# Designing a helical minibinder against a PLAT domain-containing protein

How can a small helical protein grip a surface that is partly aromatic and partly polar? The target, a PLAT domain-containing protein, presents a tryptophan on a strand, with nearby loops carrying threonines, a lysine, an arginine and a histidine. A binder must cover the rings while replacing the hydrogen bonds that the polar groups make with water.

Target sequence: MAIEWSTHVNTDFYGQDGDYKDNTEKVEFKSGREIEYLKNSLPKKKHTVNLWLKDTGTAKVDGKTEFQHFLDWYETTAKSGTVPCNLTDIITGSGTKQYKVKVTGWTGLRHKEVSLELTEA

Starting minibinder, 74 residues: MKELLKVLEELMRLVKAGEVSDDDMDRFIDAFMDFIPELGGPSRELWEEYKRINDAETVSYAELERARDVILAQ

Co-folded model of the target and the binder:
């Protein structure tokens, strides 16, 4: 059964270079009148995205930073990516899809840029 | 923007006085991050400046002047 995303963690996913545009352009395809072009006739099952999470001592909720809340949720609720999670469909930007969320790394000192693989369940 | 510049100017004053704490850096970086959603997505220059400061243990006055210039250019 699918789980829900942590209520303490944002869902403002973006591309590897910090731009949602790659996903939107593929869905939108708006520069031309080729919207019917089914570029997604073989939809991607795995998506690489980033998430920017606060990890400063001054930005805590219930004694934890957003990054700490995320790691706790990931380890305990998402079972380190083995349990599907309900999220907004990242291709269309609307509706619900189930993804297994896998953390592939993070960087940053005060705030963290977390790299994720979202695998369609 | 006004909240971010207010916090930045205070940090600049503290840096000049030699009295910057981790909390002062945290307040600034938190305000900086909150400003980014207001823009609907950061420019590359703003994002690079934000990340530079985010990854710095300390900042110089000159670095803060550069950040101010980048922020004001938005």
């Amino acid at each position: 059964m699918a789980i829900e995303w942590s209520t303490h963690v944002n869902t403002d996913f973006y591309g590897q270079d910090g731009d949602y545009k790659d996903n939107t352009e593929k869905v939108e395809f708006k520069s031309g009148r080729e919207i019917e072009y089914l570029k997604n006739s073989l939809p991607k099952k795995k998506h690489t995205v980033n998430l920017w999470l606060k990890d400063t001592g001054t930005a805590k909720v219930d004694g934890k930073t957003e990054f700490q809340h995320f790691l706790d949720w990931y380890e305990t609720t998402a079972k380190s990516g083995t349990v599907p999670c309900n999220l907004t469909d990242i291709i269309t930007g609307s509706g619900t899809k189930q993804y297994k969320v896998k953390v592939t790394g993070w960087t940053g000192l005060r705030h963290k840029e977390v790299s994720l693989e979202l695998t369609e369940a | 923007m006004k909240e971010l510049l207010k916090v930045l100017e205070e940090l600049m004053r503290l840096v000049k006085a030699g009295e910057v704490s981790d909390d002062d850096m945290d307040r600034f970086i938190d305000a900086f991050m909150d400003f980014i959603p207001e823009l609907g997505g950061p420019s590359r220059e703003l994002w690079e400046e934000y990340k530079r400061i985010n990854d710095a243990e300390t900042v110089s006055y000159a670095e803060l002047e550069r950040a101010r210039d980048v922020i004001l250019a938005q």

All structures here are computed, and the effects on binding are estimates that no experiment has tested. Each round mutates the best design so far, called the reference.

## Helix 2 and the threonine loop

Is predicted binding gained or reduced with D26F, R27Y and D55G? Reduced, by a wide margin. In the reference, binder Asp26 rests against target Thr56 and Thr58, hydrogen-bonds to the Gly57 backbone and forms a salt bridge with Arg110. Binder Arg27 grazes target Thr58, and binder Asp55 on helix 3 bonds to the target's Leu109 backbone. The variant cannot be placed reliably. Lost polar contacts are a plausible cause, though no mutation is isolated.

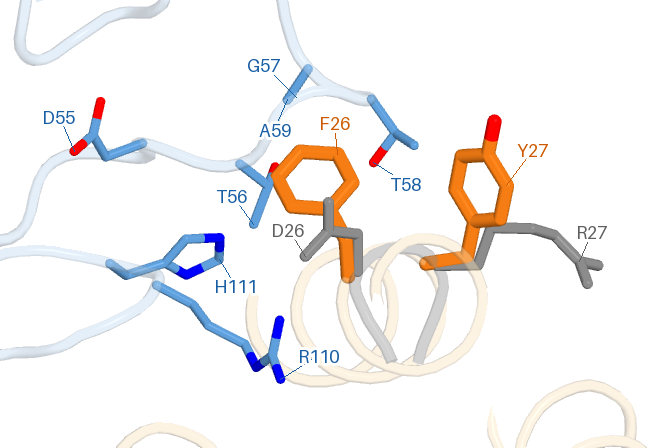
D26F and R27Y overlaid near target Thr56, Thr58 and Arg110, with old side chains gray, new ones orange and target residues blue. The close-ups each come from a single predicted structure, whose polar contacts are dashed; the text follows the consensus of the predictions, so the two can differ.

Is modeled binding diminished in the D23R, M25K, D26G variant? Yes, it is predicted to weaken. Binder Gly26 loses the salt bridge to target Arg110, while binder Lys25 brings a positive charge beside that arginine, where methionine was neutral. Binder position 23 still only brushes target Thr58. The poorer charge match probably outweighs new hydrogen bonds from the binder's backbone to target Arg110.

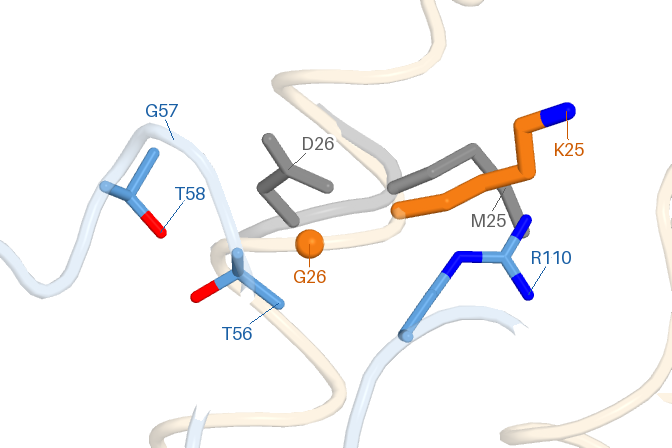
D26G and M25K beside target Thr56, Gly57, Thr58 and Arg110.

## Around the target's tryptophan and histidine

Is the D26N, Y50F, N54L variant expected to bind worse? Yes, the prediction is worse. In the reference, binder Tyr50 hydrogen-bonds to target Trp52 and His111, and binder Asn54 to the backbone of target Arg110 and His111. The mutations remove the tyrosine hydroxyl, the asparagine amide and the charge at position 26. Without a dependable model of the complex, their costs cannot be separated.

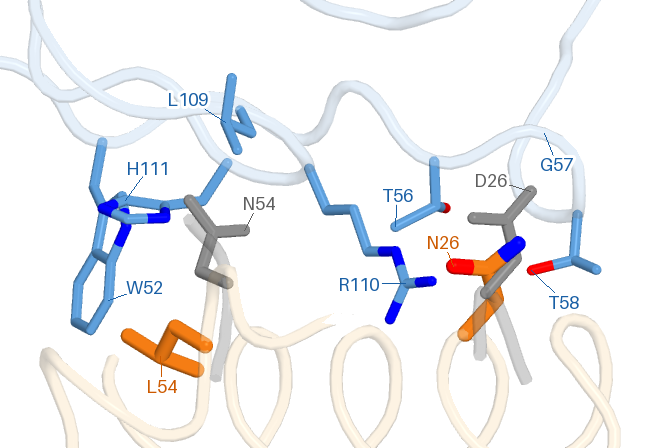
D26N and N54L with target Trp52, Thr56, Thr58, Arg110 and His111.

Will M33L let the binder engage the target more strongly in the model? No, predicted binding is far weaker. Binder Met33, on helix 2, lies against target Trp52 and His111, and the leucine variant finds no convincing placement. Leucine is also hydrophobic, but shorter and branched, so it may fit these rings poorly in this particular design.

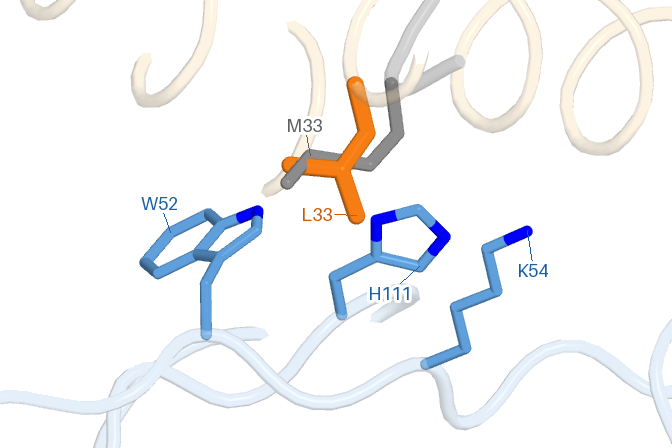
M33L beside target Trp52, Lys54 and His111.

Is computed binding gained or reduced with Y50G? Neither; it is about unchanged, and the starting design remains the reference. Glycine gives up the tyrosine's packing and hydrogen bonds with target Trp52 and His111. Meanwhile, binder Trp47 meets target Tyr14 and binder Lys51 forms a salt bridge with target Glu113, which may compensate. A well-connected side chain can still be dispensable.

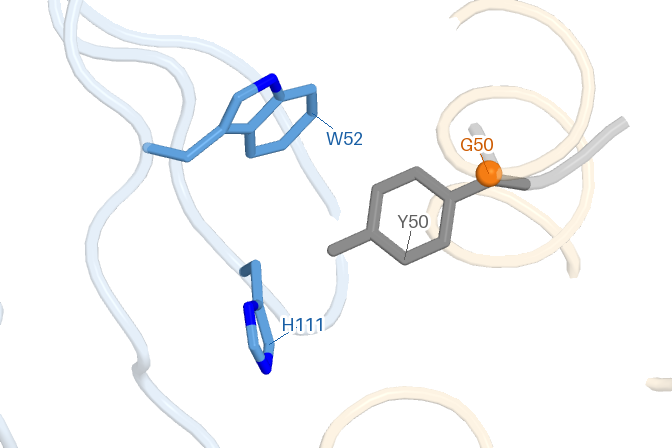
Y50G next to target Trp52 and His111.

## Along the target's arginine loop

Is predicted binding diminished in the D23E, D30E, N54T variant? Yes, greatly. In the reference, binder Asp30 hydrogen-bonds to target Thr56, Thr58 and His111, while binder Asp23 is peripheral. Glutamate at 30 may overshoot those partners, and threonine at 54 may miss the target backbone that asparagine reaches. Both ideas are tentative, since the variant's position is unresolved.

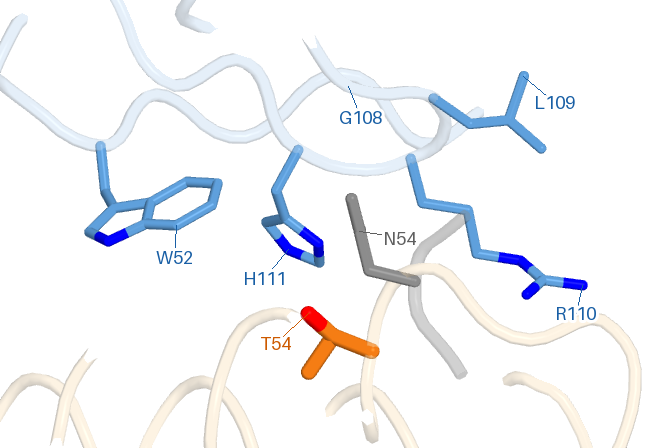
N54T near target Trp52, Leu109, Arg110 and His111.

Is the D23L, M25A, N54Y variant predicted to bind worse? Yes, the estimate is much worse. Alanine removes most of the side chain that binder Met25 lays against target Arg110, and leucine removes an acid near target Thr58. Tyrosine puts a large ring where binder Asn54 closely follows the target loop. Crowding there is plausible, but no trustworthy complex emerges to show it.

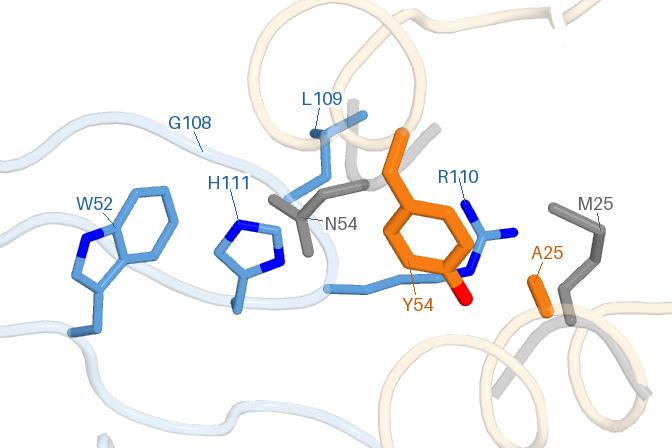
N54Y and M25A near target Trp52, Leu109, Arg110 and His111.

Is I29N expected to let the binder engage the target more strongly? Yes, predicted binding improves, and this variant becomes the reference. Binder Ile29, on helix 2, touches target Arg110 and His111, whereas asparagine keeps only the histidine contact as the binder shifts. Binder Asp26 trades its bonds to target Gly57 and Arg110 for hydrogen bonds to Thr56 and Thr58. Binder Asp30 loses its bond to target Thr56 but gains a salt bridge with target Lys54. A small neutral amide may suit this polar patch, although the benefit could come through the repositioning.

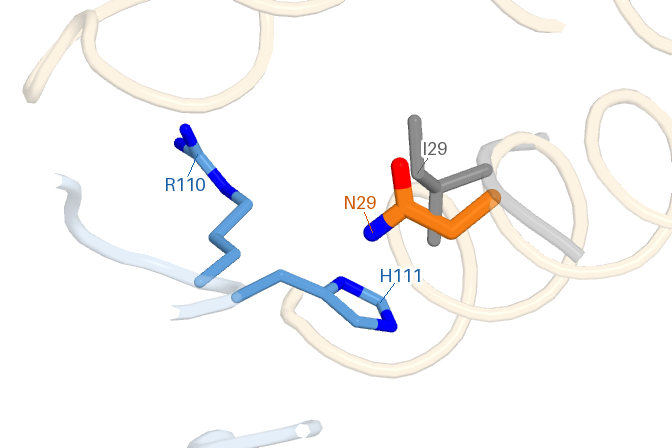
I29N beside target Arg110 and His111, with the two binders superimposed.

Is modeled binding gained or reduced with D23E, N29F and S43N? Sharply reduced. Binder Phe29 contacts target Arg110 as well as His111, binder Glu23 still only skims target Thr58, and binder Asn43 loses serine's faint contact with target Glu25 and Lys26. Elsewhere, binder Met33 and Ile36 leave the target's Phe29, and binder Leu39 exchanges a backbone bond to target Lys26 for contact with Tyr14. The bulkier ring may change how the helix sits, though the other mutations could contribute.

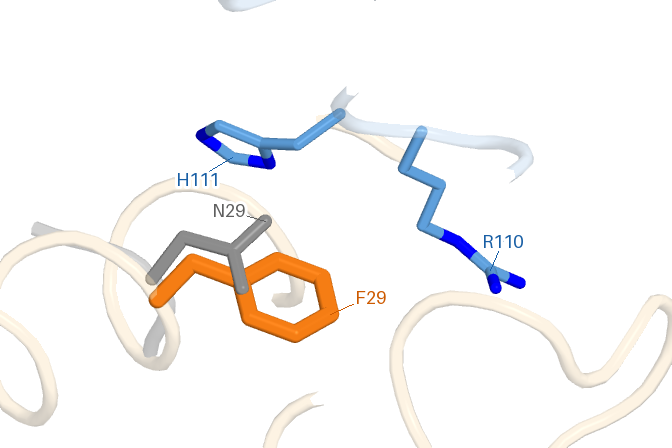
N29F against target Arg110 and His111.

## The length of helix 2

Is computed binding diminished in the P37R variant? Yes, severely. Binder Pro37, toward the end of helix 2, has no lasting contact with the target, and the arginine variant has no reliable bound arrangement. The contacts do not explain this loss.

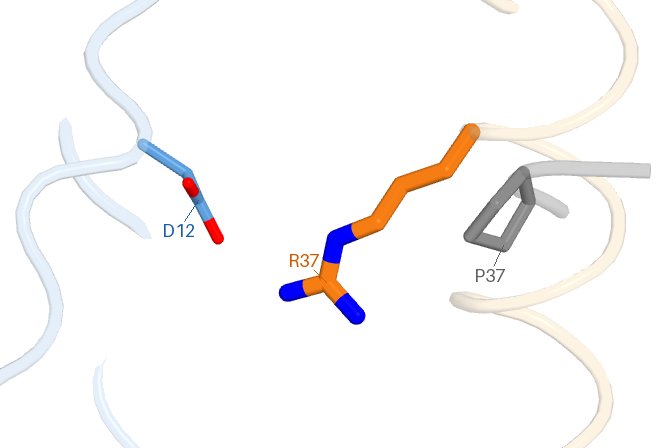
P37R with target Asp12.

Is the D26L, N29M, K51F variant going to bind worse in the model? Yes, the prediction is far worse. Leucine cannot make binder Asp26's hydrogen bonds to target Thr56 and Thr58, and methionine removes the amide beside target His111. Phenylalanine replaces binder Lys51, which lies along target Trp52 and pairs with Glu113. The variant's placement is uncertain, but the added hydrophobic surface seems a poor substitute for these polar groups.

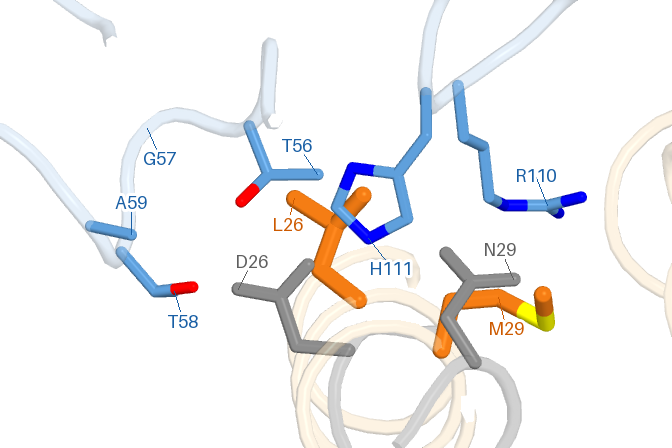
D26L and N29M near target Thr56, Thr58, Arg110 and His111.

Will M25I, M33L and P37R let the modeled binder engage the target more strongly? Yes, stronger binding is predicted, and all three join I29N in the reference. Where proline made no steady contact, binder Arg37 forms a salt bridge with target Glu66, hydrogen-bonds to the Trp52 backbone and touches Asn10, despite the like charge of target Lys54 nearby. Binder Leu33 meets target Trp52 and His111, where methionine met Phe29 and Trp52. Binder Ile25 keeps the contact with target Arg110.

The binder also shifts: its Asp26 gives up hydrogen bonds to the target threonines and regains the salt bridge to target Arg110. M33L and P37R each did much harm alone, in their respective references, so their effects appear to depend on context. Perhaps the changes at 25 and 33 seat the helix where arginine can reach its partners, but no single mutation can take the credit.

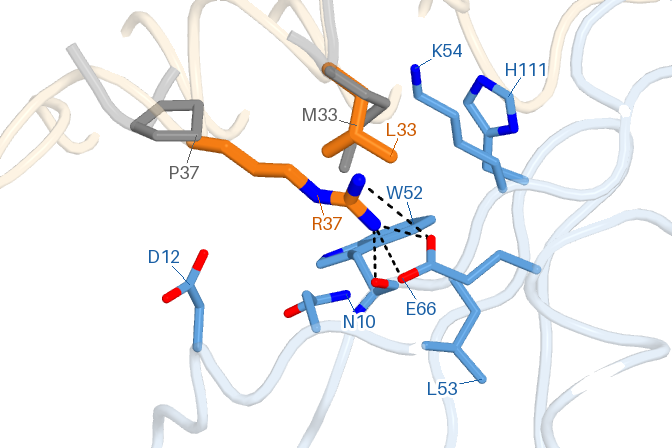
P37R and M33L near target Asn10, Trp52, Lys54, Glu66 and His111, with the two binders superimposed.

Is predicted binding gained or reduced with D30P, R37Y and Y50R? Heavily reduced. Proline removes binder Asp30's hydrogen-bonding group and may distort helix 2. Tyrosine at 37 cannot form the salt bridge to target Glu66, and arginine at 50 replaces a ring lying against target Trp52 and His111. Any of these could explain why the variant cannot be positioned with confidence.

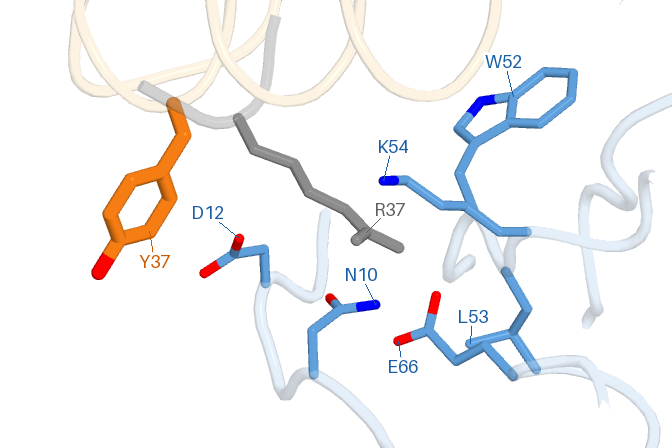
R37Y overlaid near target Asn10, Trp52, Lys54 and Glu66.

## The start of helix 2

Is modeled binding diminished in the D22S variant? No, the prediction is about the same, and the reference is kept. Neither aspartate nor serine at binder position 22 holds a contact with the target, which probably explains the tolerance. The backbones of binder Ile53 and Asn54 gain hydrogen bonds to target Arg110, without evident benefit.

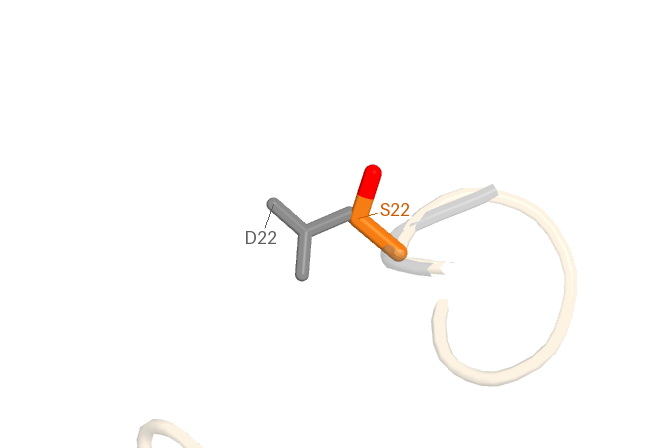
D22S, with no target residue near enough to draw.

Is the D23E variant expected to bind worse? No, about equally in the model, so the reference keeps Asp23. Either acid rests against target Thr58, and this edge apparently has room for the longer one. That suggests the losses in earlier rounds containing D23E owe more to the accompanying mutations, although the references differ.

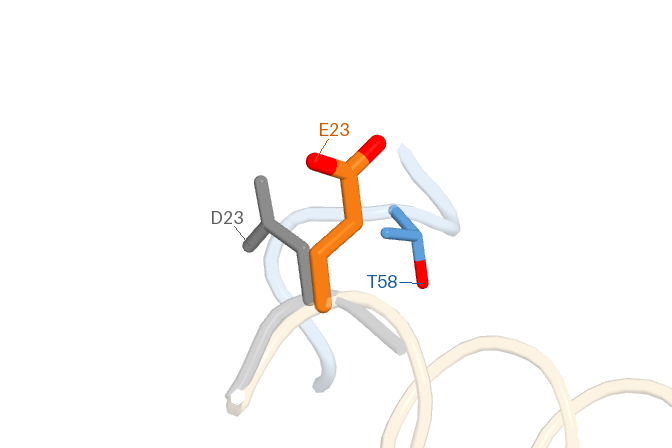
D23E beside target Thr58.

## Helices 2 and 3 across the site

Is K51V predicted to let the binder engage the target more strongly? No, much less strongly. Binder Lys51, on helix 3, lies against target Trp52, and the valine variant yields no dependable complex. Lysine's long hydrocarbon stem can cover a ring that valine may not reach. Valine is also less favorable in helices and cannot pair with target Glu113, as lysine does in some earlier models.

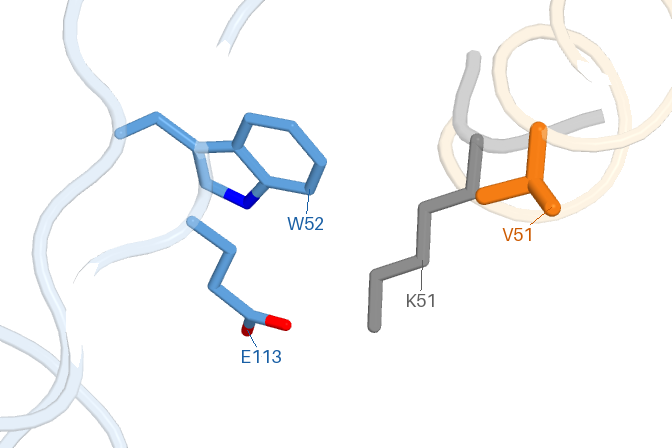
K51V overlaid near target Trp52 and Glu113.

Is computed binding gained or reduced with D26E, R37K and N54D? Greatly reduced. Glutamate lengthens the acid that pairs with target Arg110, and lysine lacks the broad guanidinium group of the arginine bridging target Glu66 and the Trp52 backbone. Aspartate removes a hydrogen-bond donor beside the target's His111 backbone. The variant's placement is unresolved and no mutation is isolated, but these conservative changes together suggest that precise geometry matters.

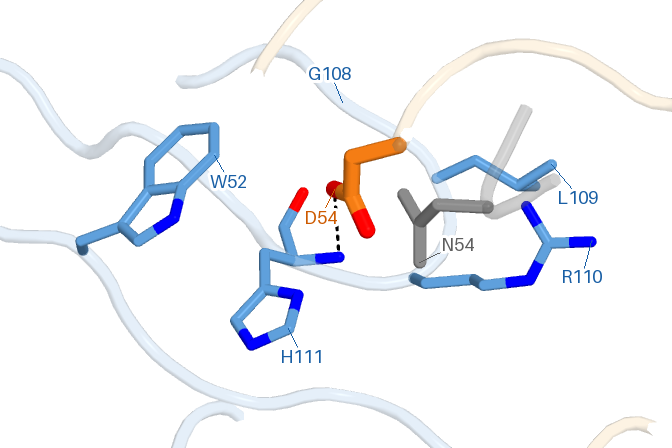
N54D near target Trp52, Leu109, Arg110 and His111.

Is predicted binding diminished in the N29D variant? Yes, drastically. In the reference, binder Asn29 rests against target Arg110 and bonds through its backbone to target His111. An acid might seem attractive beside arginine, yet no credible complex results. Since the shape hardly changes, the likely costs are a lost donor group or a charge partly buried beside binder Asp26 and Asp30.

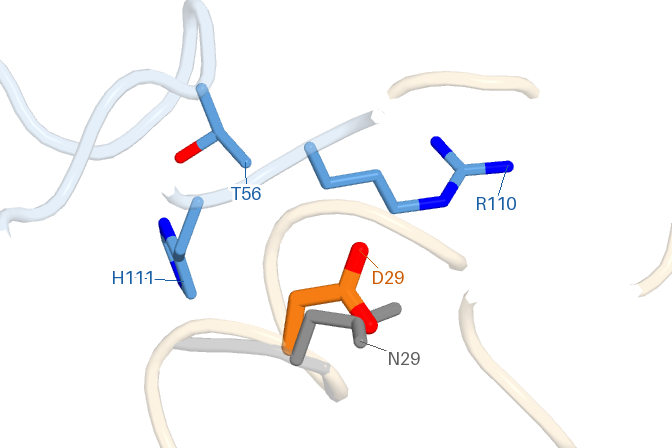
N29D overlaid near target Thr56, Arg110 and His111.

## The whole interface

The best design carries M25I, I29N, M33L and P37R. It is predicted to bind far better than the starting design, and its interface is modeled with confidence.

Its sequence: MKELLKVLEELMRLVKAGEVSDDDIDRFNDAFLDFIRELGGPSRELWEEYKRINDAETVSYAELERARDVILAQ

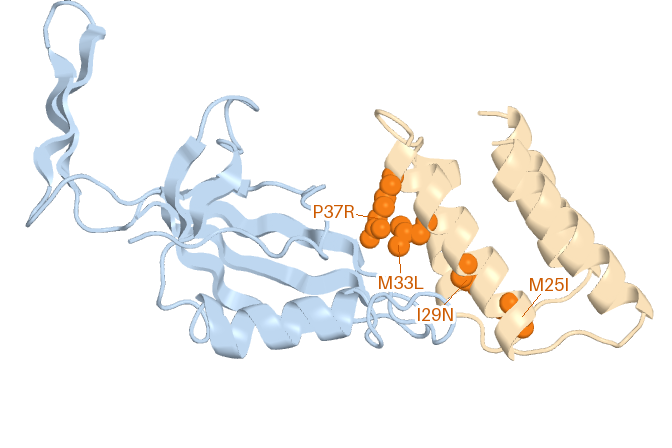
The final complex, with the target pale blue, the binder pale orange and side chains that differ from the start as orange spheres.

On binder helix 2, the predictions favor short acids: Asp26 facing target Arg110, and Asp30 facing target Thr56, Thr58 and His111. Both are changed only in combinations, so their individual importance is inferred. Binder Asp34, never varied, pairs with target Lys54. Position 29 does best with neutral asparagine. Hydrophobic Ile25 and Leu33 and the long, basic Arg37 are favored as a set, meeting the target's Arg110, its Trp52 and His111 rings, and its Glu66, respectively.

On helix 3, the predictions favor keeping the binder's long Lys51 against target Trp52 and its Asn54 amide beside the backbone of the target's arginine loop. Binder positions 22, 23 and 50 tolerate the single mutations tried. The models disfavor an acid at 29, valine at 51, M33L or P37R introduced alone, and combinations that replace the binder's central polar side chains with hydrophobic ones.